# Substitutions in a nanobody against an HTH HARE-type domain

A lone phenylalanine, the only one in the target sequence, sat among helices rich in isoleucine and lysine. It marked the site for a nanobody on an HTH HARE-type domain-containing protein from Bacillaceae.

Target sequence: MAKKTYAIQLLKMVKDSKKAISYEQAAKSLKASNPQLQDTTKNTLGIKNILERFVEIGTMSKTKAGNYK

Starting nanobody: EVQLVESGGGLVQPGGSLRLSCAASRFTFSKAYMYWVRQAPGKGLEWVSEIDADDGSTKYPDSVKGRFTISRDNAKNTLYLQMNSLRPEDTAVYYCAAIIFPENSGDFDAVKAYRGQGTLVTVSS

Predicted starting complex, target first:
């Protein structure tokens, strides 16, 4: 059984966005689309870590303000 | 183990064209989100194209939109980048990158990501 991971949802969210987004905005949107995902510091950090991984491999960039695109 | 091998780089004059290829092996190519990323001298990595594994849609940053075209041939396990109207600022090492999302992954499981060795593109008179 296959399901979309949070990582694929975050990738598409950032890439479909018209503006660079912060990890807080990404977390808010992901939680709105995934009601089971609780609003905790651990989960928000997990989301940030995924975004940083994409920056590390070059598939996303960060602005000077630290937002993701 | 995953292999990504880029080719097709070289020296080209401004306004010229090049086509890069990336030969992929030892993973399910059709299920990978594929990217071209580049690193210009003294700069960090910049993605320049994406092709979605699910629906095949493509995305480009404004810096290359309208000039670059990513494509894939799943039968040949090959990714392509057609670069037209090249400018000196396109000079960079170009890398093929693959992102694979494992089936049945947990919420925050690590992303499997691979990048090849790169091919140099120089745009100069």
């Amino acid at each position: 059984m296959a399901k979309k991971t949070y990582a694929i949802q975050l990738l598409k969210m950032v890439k479909d966005s018209k503006k660079a987004i912060s990890y807080e905005q990404a977390a808010k949107s992901l939680k709105a689309s995934n009601p089971q995902l609780q609003d905790t510091t651990k989960n928000t950090l997990g989301i940030k870590n995924i975004l940083e991984r994409f920056v590390e491999i070059g598939t996303m960039s960060k602005t000077k303000a630290g937002n993701y695109k | 183990e995953v292999q990504l091998v880029e080719s097709g780089g070289g020296l080209v004059q401004p306004g010229g064209s090049l086509r890069l290829s990336c030969a992929a092996s030892r993973f399910t190519f059709s299920k990978a989100y594929m990217y071209w990323v580049r690193q210009a001298p003294g700069k960090g990595l910049e993605w320049v194209s994406e092709i979605d594994a699910d629906d095949g849609s493509t995305k480009y940053p404004d810096s290359v939109k309208g000039r670059f075209t990513i494509s894939r041939d799943n039968a040949k396990n090959t990714l392509y980048l057609q670069m037209n109207s090249l400018r000196p600022e396109d000079t960079a090492v170009y890398y093929c990158a693959a992102i694979i999302f494992p089936e049945n992954s947990g919420d925050f499981d690590a992303v499997k990501a691979y990048r090849g060795q790169g091919t140099l593109v120089t745009v100069s008179s």

All structures and outcomes here were predicted by computer, not measured at the bench. Each variant was compared with the template, meaning the best design so far. Residues are numbered sequentially along each chain, not by an antibody scheme, and belong to the nanobody unless marked as the target's.

1. Y35L replaced a CDR1 tyrosine that lay against target L11 and T59. The variant was superior by the score and became the template. Leucine kept only the contact with target T59, while E50 gained a salt bridge to target K15 and a hydrogen bond to target T59. In this setting, the smaller side chain may have let E50 reach those partners.

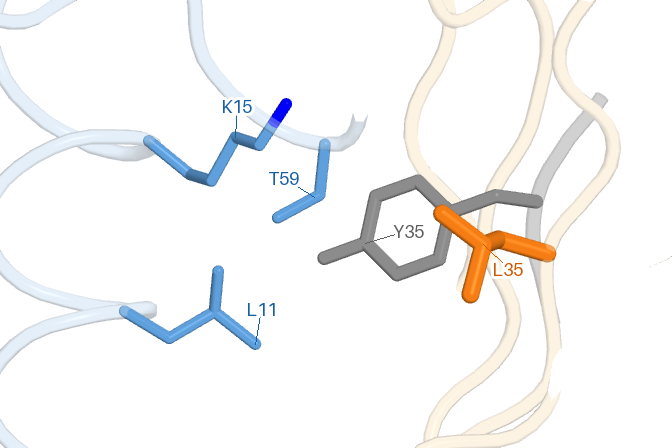
Y35L beside target L11, K15 and T59, with the old side chain gray, the new one orange and target residues blue. Only one of the repeated predictions is pictured each time, with dashes for its possible hydrogen bonds; the text follows the consensus of the predictions, so the two can differ.

2. D55L, N104G and F108S came together. D55 in CDR2 and N104 in CDR3 only grazed target K12 and K3, respectively, whereas F108 in CDR3 nestled among target Y6, L37, N43, G46, I47 and I50. The result was far inferior by the score, and no reliable binding pose emerged. Losing the ring from that largely nonpolar pocket was a plausible cause, though it was not tested alone.

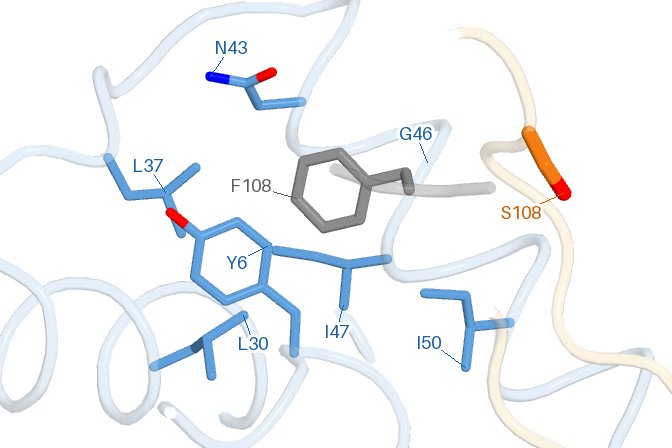
F108S overlaid on the template's pose, near target Y6, L37, I47 and I50.

3. F108L put a leucine in place of the same pocket-filling ring. By the score it was about level, and the template stayed. Leucine reached target Y6, N43 and I47, suggesting that a smaller hydrophobic side chain could serve here.

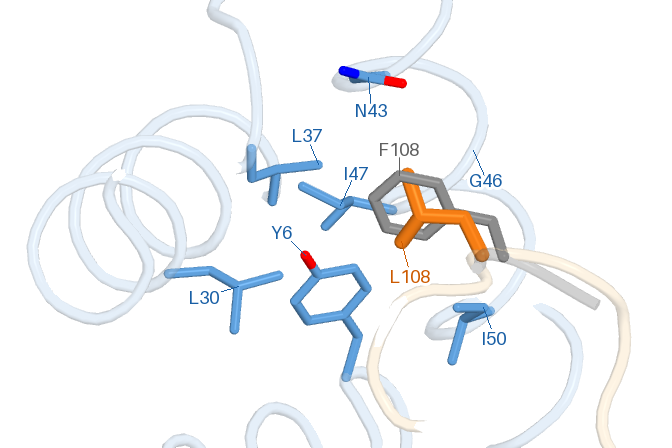
F108L among target Y6, N43, I47 and I50.

4. K59F changed a CDR2 lysine that rested on target K15 and formed a salt bridge with target D16. Far superior by the score, this variant became the template. The ring lay against target K12 and K15, and D55 gained a salt bridge to target K12. Lysines have long hydrocarbon stems, and phenylalanine probably covered them without bringing another positive charge close.

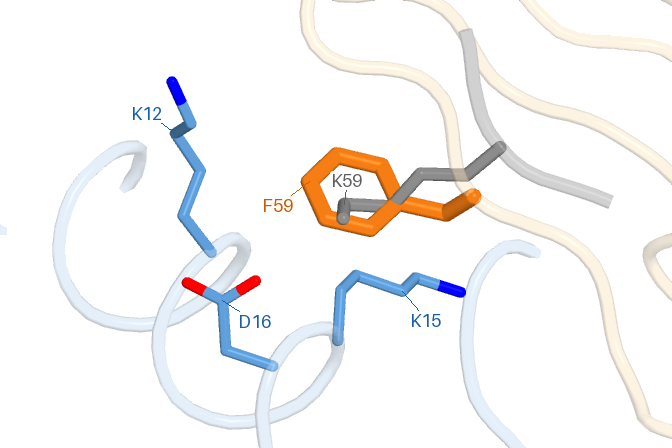
K59F beside target K12, K15 and D16.

5. Y33N shortened a CDR1 residue that touched target I8 and L11. It proved far inferior by the score. The pose shifted, asparagine only brushed target K4, and E50 lost its bonds to target K15 and T59. On this template, the new contacts apparently could not repay those losses.

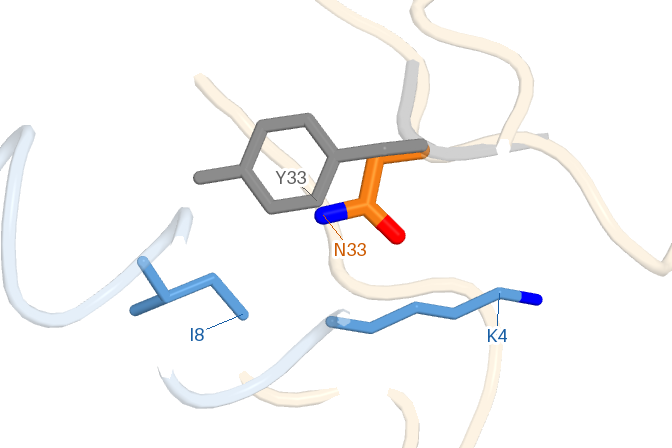
Y33N near target K4 and I8, with the template overlaid on the new pose.

6. D55W, F108S and A113E altered the salt bridge to target K12, the ring in the pocket by target Y6, and a CDR3 contact with target I57, respectively. The combination was far inferior by the score and could not be placed with confidence. Any of the three could have contributed, although both variants carrying F108S had now fared alike.

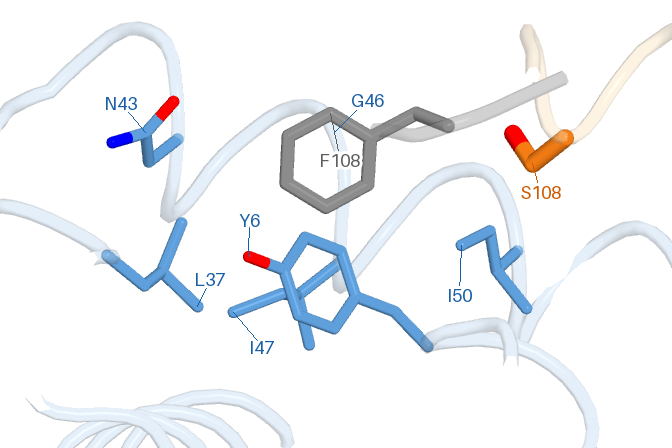
F108S overlaid on the template's pose, near target Y6, N43, I47 and I50.

7. L35Y restored the original tyrosine where leucine touched target T59. By the score, the reversal was far inferior. Tyrosine reached target F54, I57 and T59, but the nanobody moved, parting Y33 from target L11 and E50 from target K15. The larger ring may have been hard to accommodate alongside this template's other side chains.

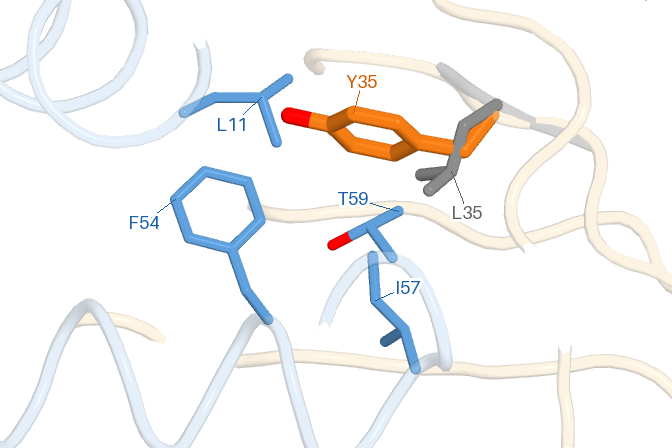
L35Y near target L11, F54, I57 and T59, with the template overlaid on the new pose.

8. K112R exchanged positive side chains at a CDR3 position with no lasting target contact. The variant tied by the score and was not kept. Arginine found no steady partner either, which likely explained the indifference.

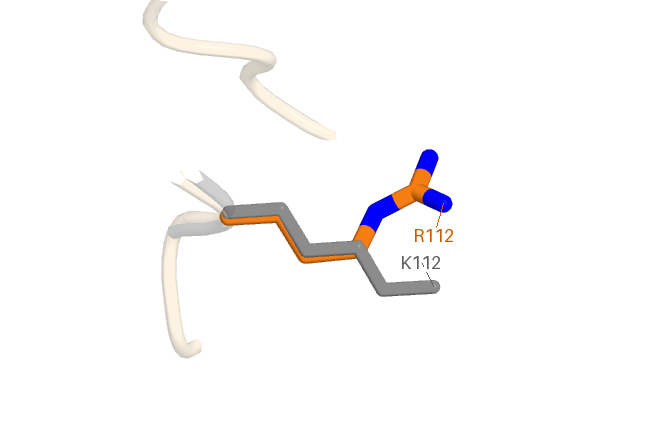
K112R, with no target residue near enough to draw.

9. I99Y enlarged a CDR3 residue lying against target I57 and T59. This was far inferior by the score, with no dependable pose. A long, rigid ring may not have fitted the space that isoleucine occupied.

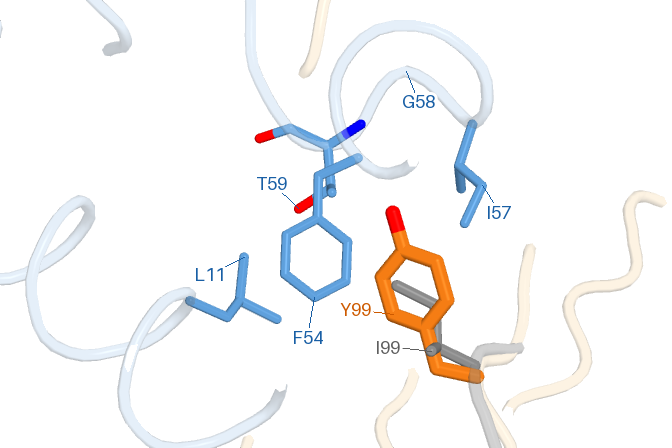
I99Y overlaid on the template's pose, near target F54, I57 and T59.

10. F101M replaced the CDR3 ring that met target A7, I8 and F54. The variant came out inferior by the score. Methionine touched the same residues, so the contacts did not explain the drop; perhaps a flexible chain filled the space less well.

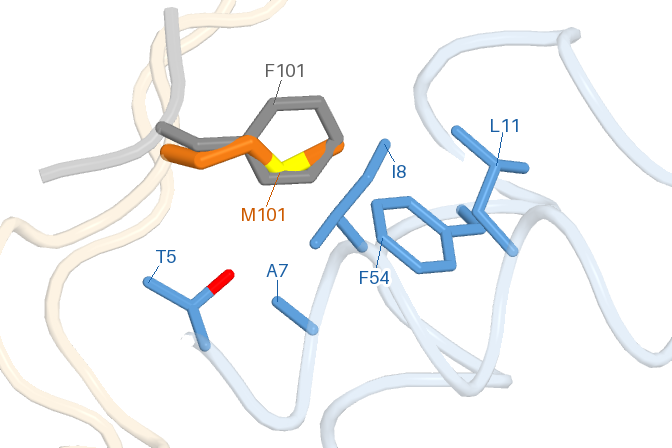
F101M beside target A7, I8 and F54.

11. P102N changed a CDR3 proline that skimmed target T5. The score was essentially unchanged, and proline stayed. Asparagine made equally faint contact, as might be expected at the edge of an interface.

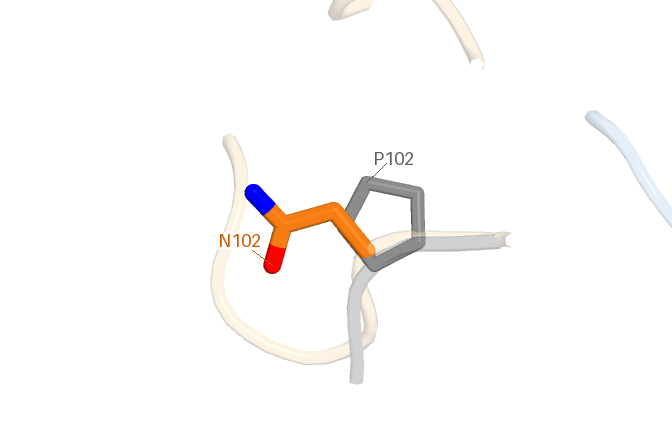
P102N, with no target residue close enough to show.

12. Y33N, L35Y and F108L were combined. Y33 had touched target I8 and L11, L35 had touched target T59, and F108 had filled the pocket by target Y6. The variant was superior by the score and became the template. In a shifted pose, N33 hydrogen-bonded to the backbone of target K4, Y35 spread over target L11, F54, I57 and T59, and L108 met target K3, Y6, G46 and I50. E50 again lost its bonds to target K15 and T59. Singly, on the same template, two of these substitutions had been far inferior and the third neutral, so their effects depended on one another. Shrinking residue 33 may have made room for tyrosine at 35, but that pair was never tested without F108L.

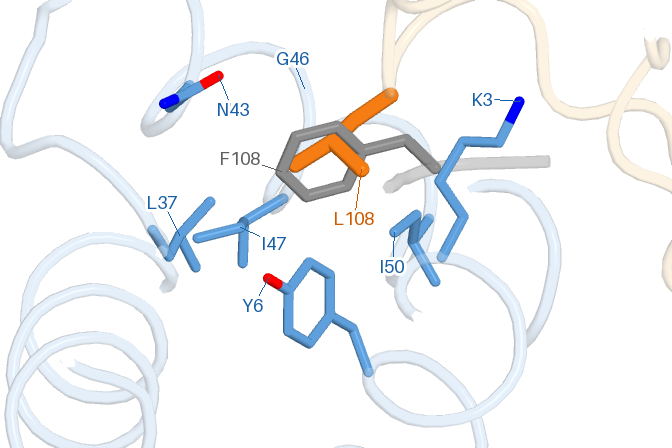
F108L among target K3, Y6, G46 and I50.

13. N33D, D54S and F59K changed the hydrogen-bonding partner of the target K4 backbone, the salt-bridge partner of that same lysine, and the ring covering target L11, K12 and K15. Together they were far inferior by the score. D33 bonded to target T5, and S54 made only glancing contacts. K59 regained its salt bridge to target D16 but sat near the like charge of target K12. That repulsion and the lost bonds may all have mattered.

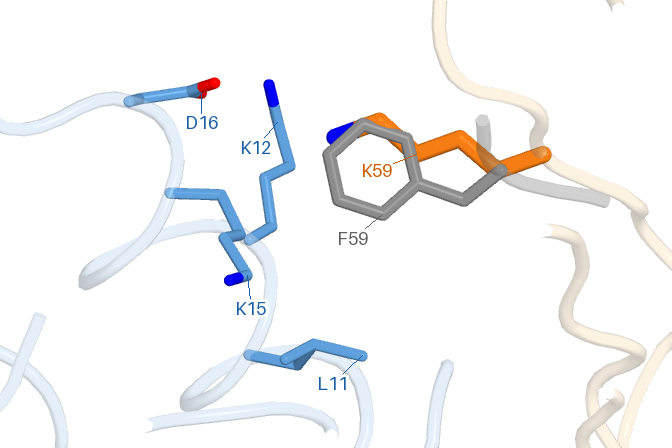
F59K beside target L11, K12, K15 and D16.

14. S105I replaced a CDR3 serine whose backbone hydrogen-bonded to target K3. Neither superior nor inferior by the score, it was not carried forward. Isoleucine scarcely reached that lysine, suggesting that the bond was dispensable.

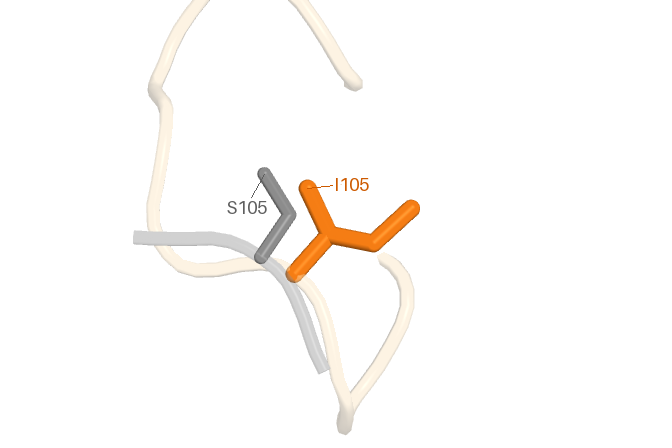
S105I, with no target residue within drawing range.

15. A97P altered an alanine at the base of CDR3 that touched target I57. By the score it was far inferior, and its pose was uncertain. Proline lacks a backbone hydrogen-bond donor and may have distorted the strand supporting the loop.

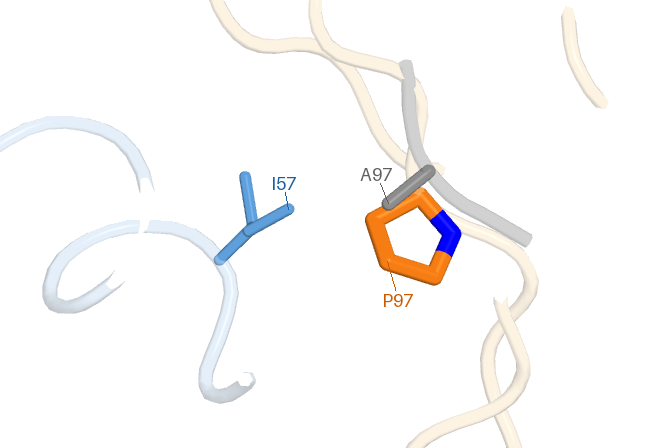
A97P beside target I57.

16. F101Y added a hydroxyl to a ring now surrounded by target K3, K4, A7 and I50. The variant was far inferior by the score. Tyrosine only grazed target A7 and I50, and F59 lost contact with target L11 and K15. The hydroxyl probably found neither room nor a bonding partner.

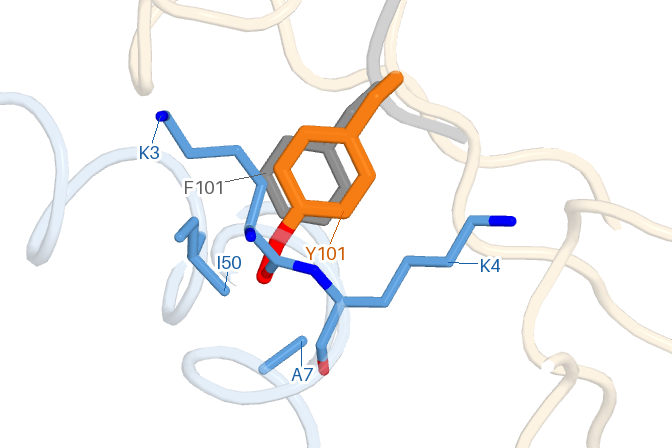
F101Y among target K3, K4, A7 and I50.

17. A97L put a larger side chain on the alanine position facing target I57. It too was far inferior by the score. Leucine reached target I57 and T59, but the pose moved, separating N33 from target I8 and Y35 from target L11 and F54. The extra bulk seemed to displace more useful contacts.

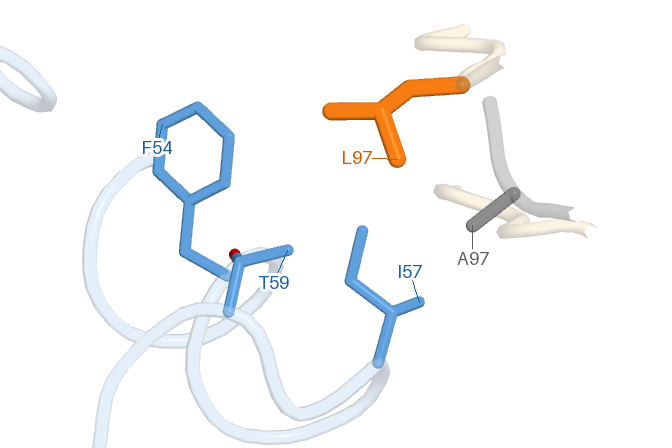
A97L near target F54, I57 and T59.

The best design overall was variant 12, far superior to the start by the score and with a confidently predicted interface. It carried Y33N, K59F and F108L, with position 35 back at its original tyrosine.

Final nanobody: EVQLVESGGGLVQPGGSLRLSCAASRFTFSKANMYWVRQAPGKGLEWVSEIDADDGSTFYPDSVKGRFTISRDNAKNTLYLQMNSLRPEDTAVYYCAAIIFPENSGDLDAVKAYRGQGTLVTVSS

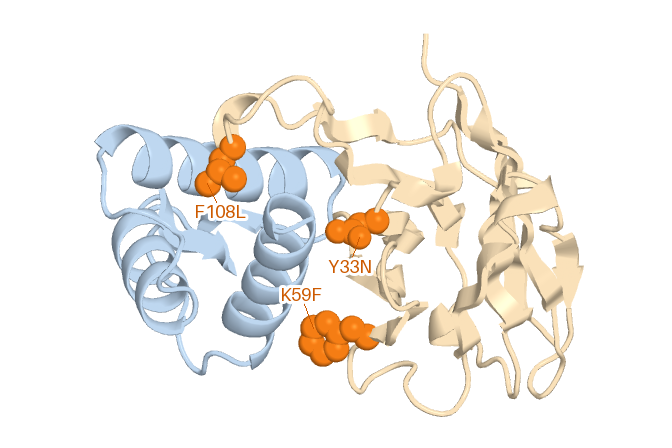
The final complex, with the target pale blue, the nanobody pale orange and side chains that differ from the start as orange spheres.

The predictions favored a binder that covered the nonpolar surface around target F54 with closely fitted side chains: a small alanine at 97, isoleucine at 99 and phenylalanine at 101. The pocket by target Y6 accepted phenylalanine or leucine at 108, and the stems of target K12 and K15 suited phenylalanine at 59 better than lysine. Positions 33 and 35 were best chosen together, as Y33 with L35 or, alongside L108, as N33 with Y35. In the final model, framework V37, L45 and W47 covered the target loop at G58 and T59, while acidic D54 and D107 paired with target K4 and K42.

The predictions disfavored proline or added bulk at 97, tyrosine at 99 or 101, and, less sharply, methionine at 101. Serine at 108 was also suspect, though it was tried only with other substitutions. The changes tried at 102, 105 and 112 made little difference to predicted binding.